# Antibody contacts on a DUF488 protein

The target is a DUF488 domain-containing protein from Ktedonobacterales, and the sequence used may be one domain of it.

Target sequence: MSGRVYLLGYAAPGAAGQLEQWMADTSVVLVDIRLAARSRWMREWNKGWLVKRWGDRYVHESRLGNVNYQDRRQPIAICDLPGGLAVVTDLLSQDRSVVLLCACADESLCHRRVVAEALASLET

The binder is an antibody Fv, starting from these heavy and light chains: VH: DVQLVESGGGLVQPGGSRKLSCAASGFTFSNYNMHWVRQAPEMGLEWVAYISSNEDYTYYGDTVKGRFTISRDNPKNTLFLQMTSLRSEDTAMYYCARDNYEDGKNGWQIDYWGQGTSVTVSS VL: NIMLTQSPSSLAVSAGERVTMSCKSTQSLLLKFLKQNPLAWYQQKPGQSPKLLIYWASTRASGVPDRFTGSGSGTDFTLTINSVQPEDLAVYYCHQYLVGYTFGGGTKLEIK

Backbone model:
Amino acid sequence: MSGRVYLLGYAAPGAAGQLEQWMADTSVVLVDIRLAARSRWMREWNKGWLVKRWGDRYVHESRLGNVNYQDRRQPIAICDLPGGLAVVTDLLSQDRSVVLLCACADESLCHRRVVAEALASLET
Amino acid sequence: DVQLVESGGGLVQPGGSRKLSCAASGFTFSNYNMHWVRQAPEMGLEWVAYISSNEDYTYYGDTVKGRFTISRDNPKNTLFLQMTSLRSEDTAMYYCARDNYEDGKNGWQIDYWGQGTSVTVSS
Amino acid sequence: NIMLTQSPSSLAVSAGERVTMSCKSTQSLLLKFLKQNPLAWYQQKPGQSPKLLIYWASTRASGVPDRFTGSGSGTDFTLTINSVQPEDLAVYYCHQYLVGYTFGGGTKLEIK
Repeated sequence: MSGRVYLLGYAAPGAAGQLEQWMADTSVVLVDIRLAARSRWMREWNKGWLVKRWGDRYVHESRLGNVNYQDRRQPIAICDLPGGLAVVTDLLSQDRSVVLLCACADESLCHRRVVAEALASLET
Repeated sequence: DVQLVESGGGLVQPGGSRKLSCAASGFTFSNYNMHWVRQAPEMGLEWVAYISSNEDYTYYGDTVKGRFTISRDNPKNTLFLQMTSLRSEDTAMYYCARDNYEDGKNGWQIDYWGQGTSVTVSS
Repeated sequence: NIMLTQSPSSLAVSAGERVTMSCKSTQSLLLKFLKQNPLAWYQQKPGQSPKLLIYWASTRASGVPDRFTGSGSGTDFTLTINSVQPEDLAVYYCHQYLVGYTFGGGTKLEIK
């Protein structure tokens, strides 16, 4: 696998600008790993807007989402990590890069770390 | 009681086709991802195919990709494996297998297996 | 692709003995953030389908006797049977469910 994996939390400062920079490369795919692809406060991160902007370069992979996203007191639980990761690994095997999208500003508190850790095991 | 019952196996000539079925009962079939796993005589387990609970995603092992198609009929609680271009190395016991599903928890392991149906590819 | 190597390929022991078998992964299975290893052990008795024994490396499935213990993390995993019983005659397979779906080659346990 030769593609790169980028991590993006849309609540982070400059997230939209960073996404535009990565997506300037037409081989890059935006993979939305939220269980629900919506933001109450930031409409540009709703699925409808992302599909309109990026077309078939946007993929909502809800199986990589945190099923407990609405209750921060619950541990992070990924719906179907091995099943959902197959989409990402397929893209990487086609020499495409991916941007993994979730909401959180801080990666250390976000389920994208679990997804990134699983993908990192393939690089060795 | 969770039950998975495979059928449709038998003797097939090389290059032939066969469709396996797996009847599921005792659980809400449409909530669960499903697999086929096979075991050649006197050999280990080989994962064959995966299908997501909503049918949108299928994945295949390298040895069967392009020849086998996994599908499901959620209203009828049935999983299928369509096999084509069969080879002698496809001779195996074929198991239907269910992924675990635990609401609110990480549960990704196969937790139940059927009894299997035997496919023999021989001239 | 994550490959699993089991050893030994077979062994024979007397009832009551302690048995240890190994499963080694080509990549780490540890999800550090979750503190979990998505690795399972299956028991397949002669003429039967596989049955789940252990998941998350060390959690016993329902109805599995206490003599079965899973341990290890990262790349090295162990299934231990503390006092082997005659009914433990089986092939034991490890299985990873982190990325893709792979099984080890199995360890055949025979009882003298």

The site takes in the target's loop from Ile76 to Asp80, the helical stretch that follows, a second helix from Arg113 to Leu122, and Arg63. Numbering runs sequentially along each chain, without an antibody scheme. Binder residues are marked heavy or light; all others belong to the target.

Every structure and binding effect described here is a computed prediction, not a measurement. Each variant is compared with the parent sequence, the best design so far.

## The CDR3 loops and their neighbours

What happens with light Leu98 to Ile and light Tyr101 to Ser? The variant is predicted to bind much more weakly and has no reliable placement. In the parent, light Leu98 rests on Ala118, while light Tyr101 covers Pro82 and hydrogen-bonds to the Gly83 backbone. Serine is probably too short for that job, though either replacement could be responsible.

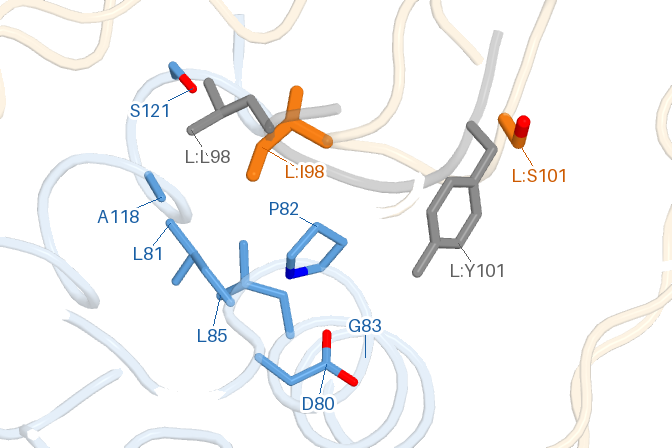
Light Leu98 to Ile and light Tyr101 to Ser near Pro82, Gly83 and Ala118, with old side chains gray, new ones orange and target residues blue. In every panel, a dashed line is a polar contact in that particular model; the text goes by what most predictions agree on, which may be fewer bonds.

How do heavy Asn106 to Val, light Tyr97 to Trp and light Tyr101 to Asn fare? They are predicted to be very harmful, leaving the complex uncertain. Valine's side chain cannot make hydrogen bonds like those from heavy Asn106 to the Ile76 and Ile78 backbone. Light Tyr97 only grazes Pro82, but the ring that covers it, light Tyr101, is also gone.

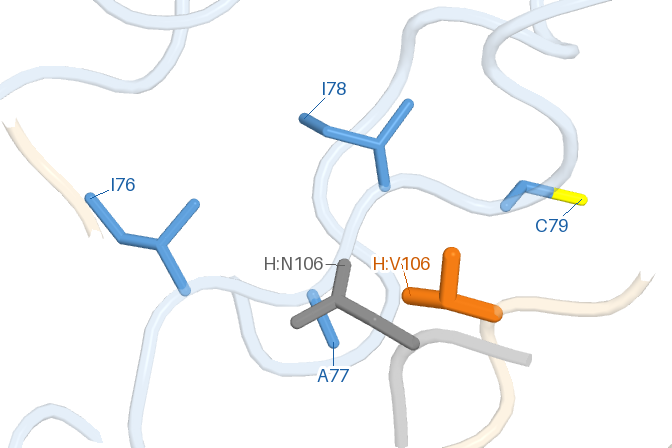
Heavy Asn106 to Val beside the loop from Ile76 to Cys79.

What about heavy Tyr57 to Leu, light Leu30 to Phe and light Leu34 to Ala? Much weaker binding is predicted, with no dependable structure. Heavy Tyr57 lies against Arg63 and Val87, and light Leu34 against Ile76 and Val114, so smaller side chains may leave gaps. Light Leu30 has no lasting contact to lose.

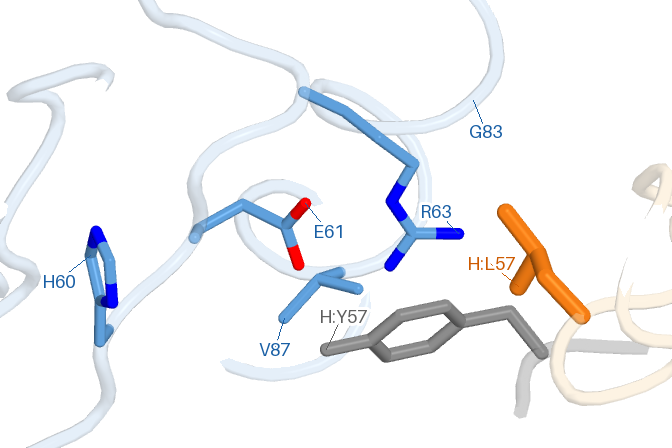
Heavy Tyr57 to Leu near Arg63 and Val87.

What follows from heavy Asn106 to Ile and heavy Trp108 to Phe? The pair is predicted to be very harmful, and the docking becomes unclear. Heavy Trp108 nestles against Ile78, Leu81 and Pro82 and hydrogen-bonds to the Ile78 backbone. Neither new side chain can donate a hydrogen bond, which plausibly loosens the hold on this loop.

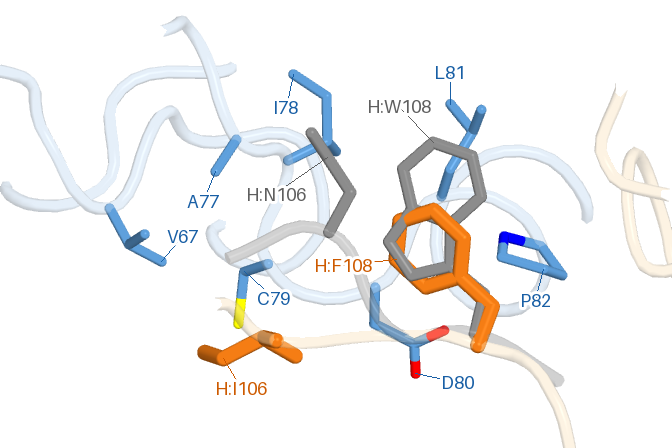
Heavy Trp108 to Phe and heavy Asn106 to Ile along Ala77 to Pro82.

## Light CDR1 and the surface around Val114

How does the Fv respond to heavy Lys105 to Ile, light Leu34 to Val and light Tyr101 to Phe? It is predicted to bind far more weakly, without a trustworthy orientation. Heavy Lys105 merely brushes Val67 and Ala77. Valine shortens the reach of light position 34 toward Ile76 and Val114, and phenylalanine lacks the hydroxyl of light Tyr101; their separate costs are unknown.

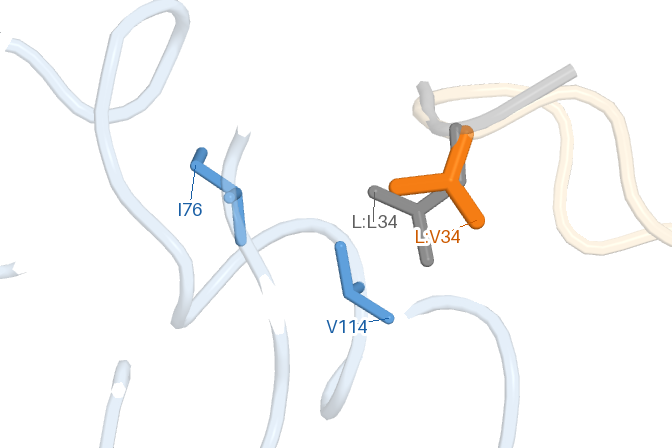
Light Leu34 to Val beside Ile76 and Val114.

What do heavy Lys105 to Glu, light Phe33 to Asp and light Leu98 to Val do? Together they are predicted to be very harmful, and no convincing complex forms. Light Phe33 lies against Ile76, Ser108, Leu109, Arg113 and Val114. Aspartate would put a charge on that largely nonpolar patch, close to the acidic Glu117, which is one possible cause.

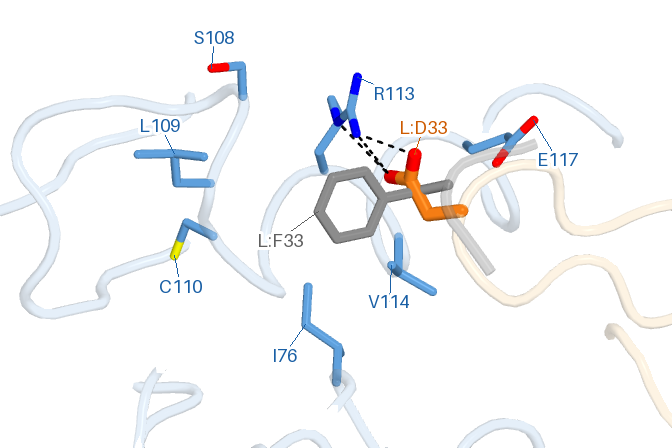
Light Phe33 to Asp among Ile76, Arg113, Val114 and Glu117.

And heavy Tyr101 to Gly with light Phe33 to Leu? This variant is predicted to bind more tightly and becomes the parent sequence. Light Leu33 keeps Ile76, Arg113 and Val114, giving up Ser108, Leu109 and a backbone hydrogen bond to Glu117. Heavy Tyr101 has no stable contact, and the glycine just grazes Cys79.

Nearby, heavy Trp108 gains a hydrogen bond to the Cys79 backbone and packing against Asp80. Heavy Gly104 loses its bond to Asn68, and heavy Asn106 lets go of Ile76 and Ala77. Heavy CDR3 may be settling differently, but neither replacement can be credited alone.

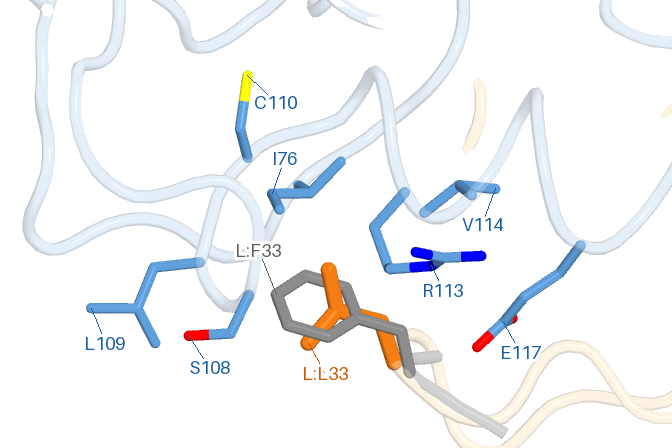
Light Phe33 to Leu among Ile76, Leu109, Arg113 and Val114.

## The edges of the site

What comes of heavy Tyr57 to Phe, heavy Gly101 to Val and heavy Gly104 to Glu? Binding is predicted to weaken. Heavy Phe57 retains Arg63 and Val87, while the other replacements lose the glycines' faint contacts with Ala77, Ile78 and Cys79. Glycine permits backbone shapes that other residues resist, and this loop may use them.

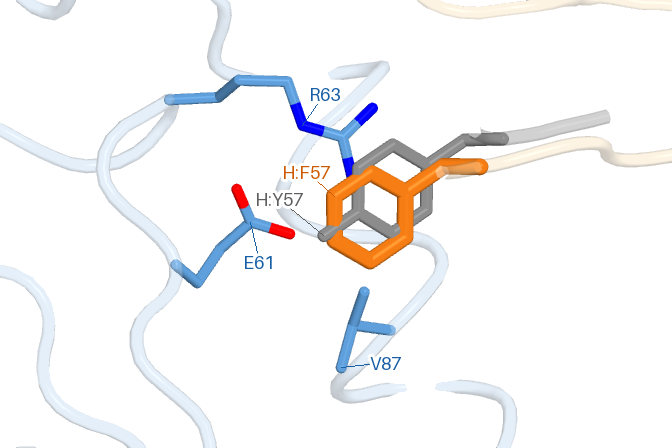
Heavy Tyr57 to Phe beside Glu61, Arg63 and Val87.

How do heavy Gly104 to Ile, light Gln27 to Tyr and light Tyr97 to Ala compare? They are predicted to be harmful. Heavy Ile104 now meets Ala77, light Tyr27 extends beyond Ser121 to Leu122 and Thr124, and light Ile2 reaches Leu122. Light position 97 still skims Pro82. These added contacts do not explain the decline.

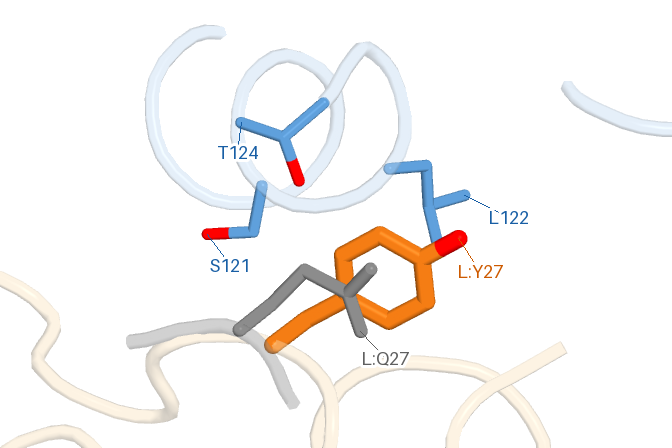
Light Gln27 to Tyr near Ser121, Leu122 and Thr124.

## The light chain along the helices

What is the effect of light Lys32 to Ala and light Val99 to Pro? The variant is predicted to bind much more weakly. Light Ala32 preserves the backbone hydrogen bond to Glu117, though without lysine's complementary charge. Light Pro99 keeps Leu122 but trades Ala118 for Leu85 and Ala86. Heavy Tyr59 loses its hydrogen bonds to Arg63 and Gly83, suggesting a disturbance that spreads across the chains.

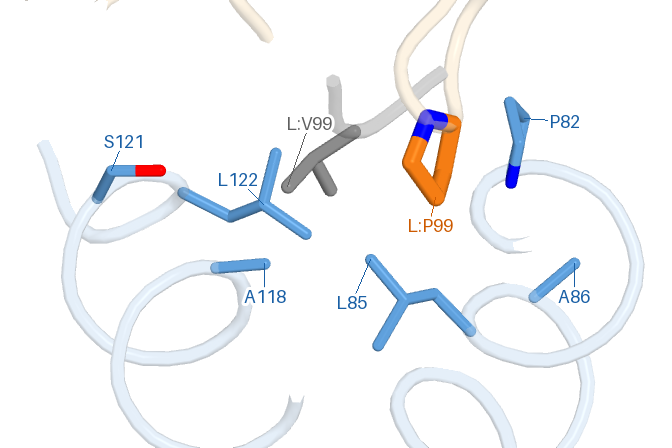
Light Val99 to Pro among Leu85, Ala86, Ala118 and Leu122.

Where do light Ser28 to Asn and light Leu31 to Val lead? The prediction is weaker binding. Light position 28 stays at the fringe of Ser121. Light Leu31 fits against Leu81, Val114 and Ala118, whereas valine only brushes Val114 and Glu117 and seems too short. Light Leu33 also loses Ile76, although light Ile2 and light Gln27 pick up Leu122.

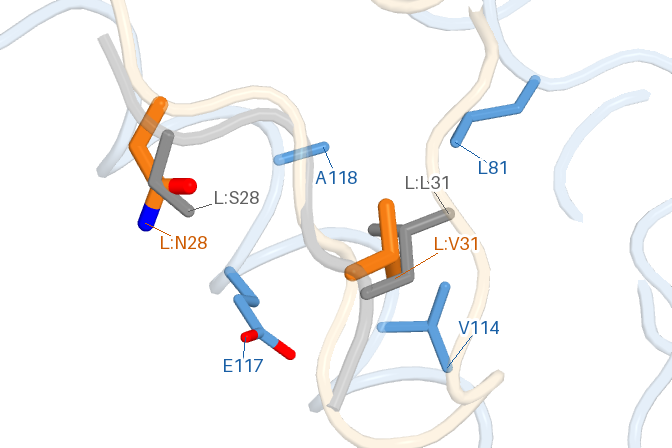
Light Leu31 to Val and light Ser28 to Asn, with Leu81, Val114, Glu117 and Ala118.

What about light Ser28 to Gln, light Leu34 to Phe and light Tyr101 to His? They are predicted to be very harmful, leaving the Fv's position unresolved. Light Ser28 is peripheral, but the other replacements alter the packing on Ile76, Val114 and Pro82. Smaller and larger residues at light position 34 both accompany losses, hinting that leucine's shape suits it.

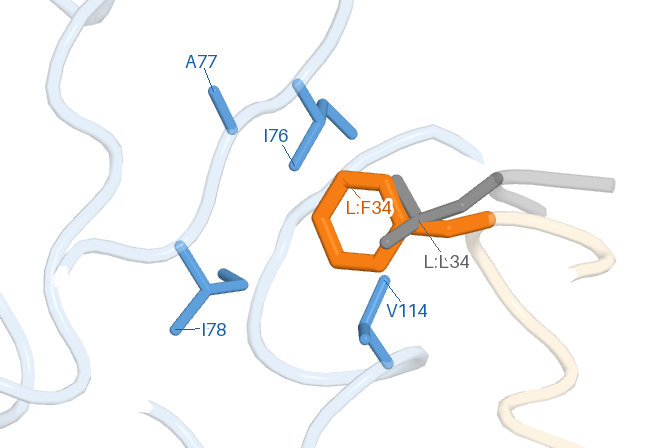
Light Leu34 to Phe near Ile76 and Val114, laid onto the parent's pose.

How does a variant with light Lys32 to Tyr, light Tyr97 to Leu and light Gly100 to Trp behave? It is predicted to bind far more weakly, with no credible arrangement. Light Lys32 bonds to Glu117 through its backbone, while light Tyr97 and light Gly100 sit just within reach of Pro82. Tryptophan may crowd a space that glycine fits.

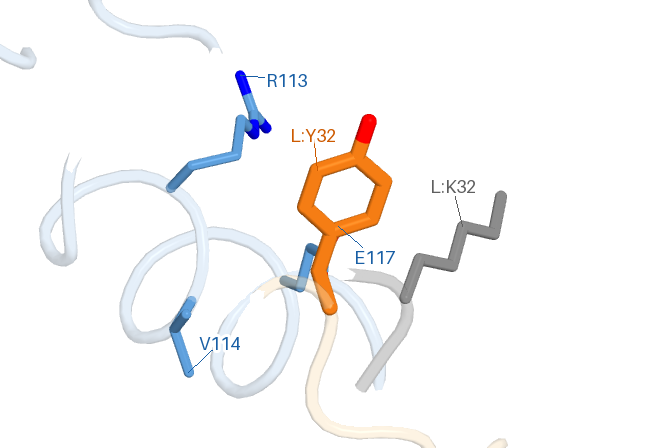
Light Lys32 to Tyr near Arg113, Val114 and Glu117, laid onto the parent's pose.

## Heavy CDR2 and the wider interface

What results from heavy Tyr32 to His, heavy Glu55 to Gly and heavy Tyr57 to His? The combination is predicted to be helpful and is carried forward as the parent sequence. Heavy His57 stays against Arg63 but releases Val87, and the other positions have no persistent contact before or after. The contacts leave the gain unexplained.

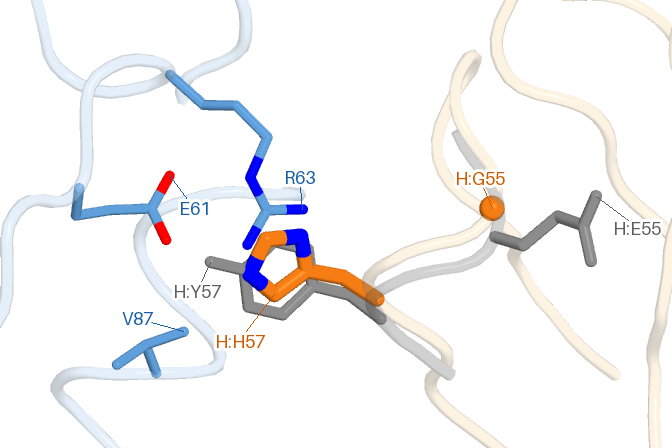
Heavy Tyr57 to His and heavy Glu55 to Gly, with Glu61, Arg63 and Val87.

And heavy His57 to Asn, heavy Gly104 to Arg and light Gln27 to Met? This variant is predicted to bind more weakly. Heavy Asn57 keeps Arg63, heavy Arg104 meets Val67 instead of skimming Ala77 to Cys79, and light Met27 adds Leu122 and Thr124. Every variant replacing heavy Gly104 falls behind, so backbone freedom may matter there.

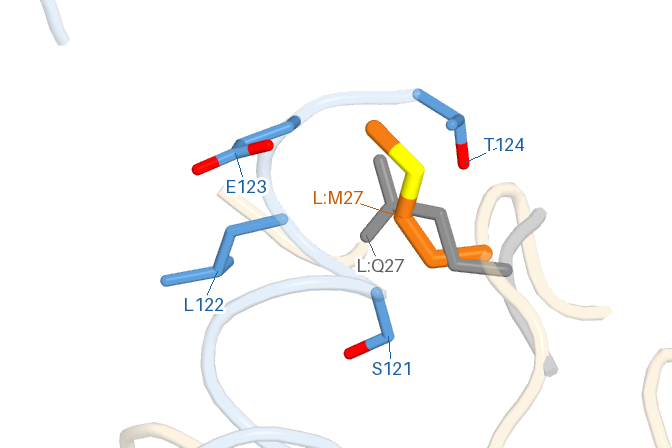
Light Gln27 to Met beside Ser121 to Thr124.

What happens with heavy Tyr50 to Val, heavy Gly101 to Ala and light Leu31 to Asp? They are predicted to be very harmful, and the binding mode is uncertain. Heavy Tyr50 hydrogen-bonds to Arg63 and Asp80, which valine cannot do, and heavy Gly101 lies near Cys79. Aspartate at light position 31 would face nonpolar Leu81, Val114 and Ala118, another likely cost.

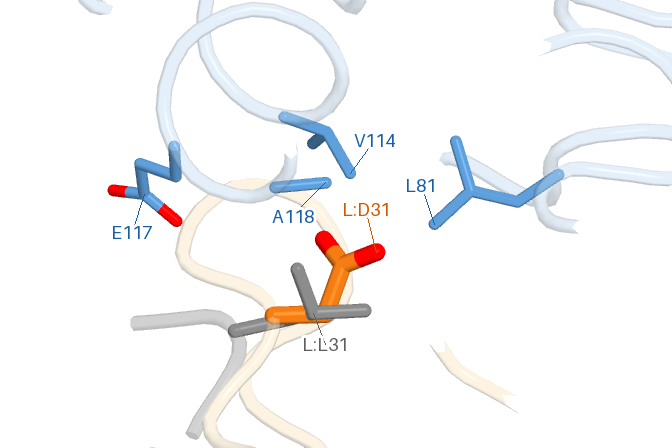
Light Leu31 to Asp near Leu81, Val114, Glu117 and Ala118, laid onto the parent's pose.

## What the target asks of a binder

The best design carries heavy His32, heavy Gly55, heavy His57, heavy Gly101 and light Leu33. It is predicted to bind much more tightly than the start, with a confidently modelled interface.

Its sequence is: VH: DVQLVESGGGLVQPGGSRKLSCAASGFTFSNHNMHWVRQAPEMGLEWVAYISSNGDHTYYGDTVKGRFTISRDNPKNTLFLQMTSLRSEDTAMYYCARDNGEDGKNGWQIDYWGQGTSVTVSS VL: NIMLTQSPSSLAVSAGERVTMSCKSTQSLLLKLLKQNPLAWYQQKPGQSPKLLIYWASTRASGVPDRFTGSGSGTDFTLTINSVQPEDLAVYYCHQYLVGYTFGGGTKLEIK

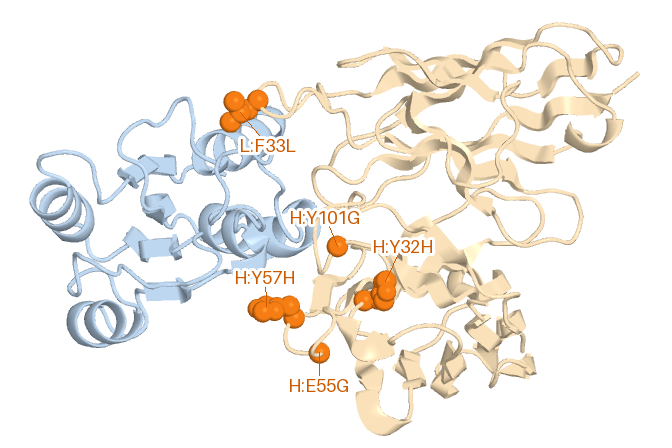
The final complex, with the target pale blue, the binder pale orange and side chains that differ from the start as orange spheres.

The predictions favor hydrogen-bonding side chains around Arg63 and Asp80, supplied by heavy Tyr50 and heavy Asn33, with heavy His57 against Arg63 and heavy Tyr59 on Ala86. Heavy Trp108 combines a broad ring with hydrogen bonds to the Ile78 and Cys79 backbone, and light Tyr101 covers Pro82.

The surface formed by Ile76, Leu81, Val114, Ala118 and Leu122 appears to suit medium-sized aliphatic residues: leucines at light positions 31, 33, 34 and 98, and light Val99. The backbone of light Lys32 holds Glu117.

The predictions favor keeping glycine at heavy positions 101 and 104. They discourage charge on the nonpolar patch, shortening its leucines, proline at light position 99, and replacing light Tyr101. Extra contact at the rim, as from light position 27, brings no predicted gain in these variants. Since every variant combines replacements, these preferences are inferences from patterns.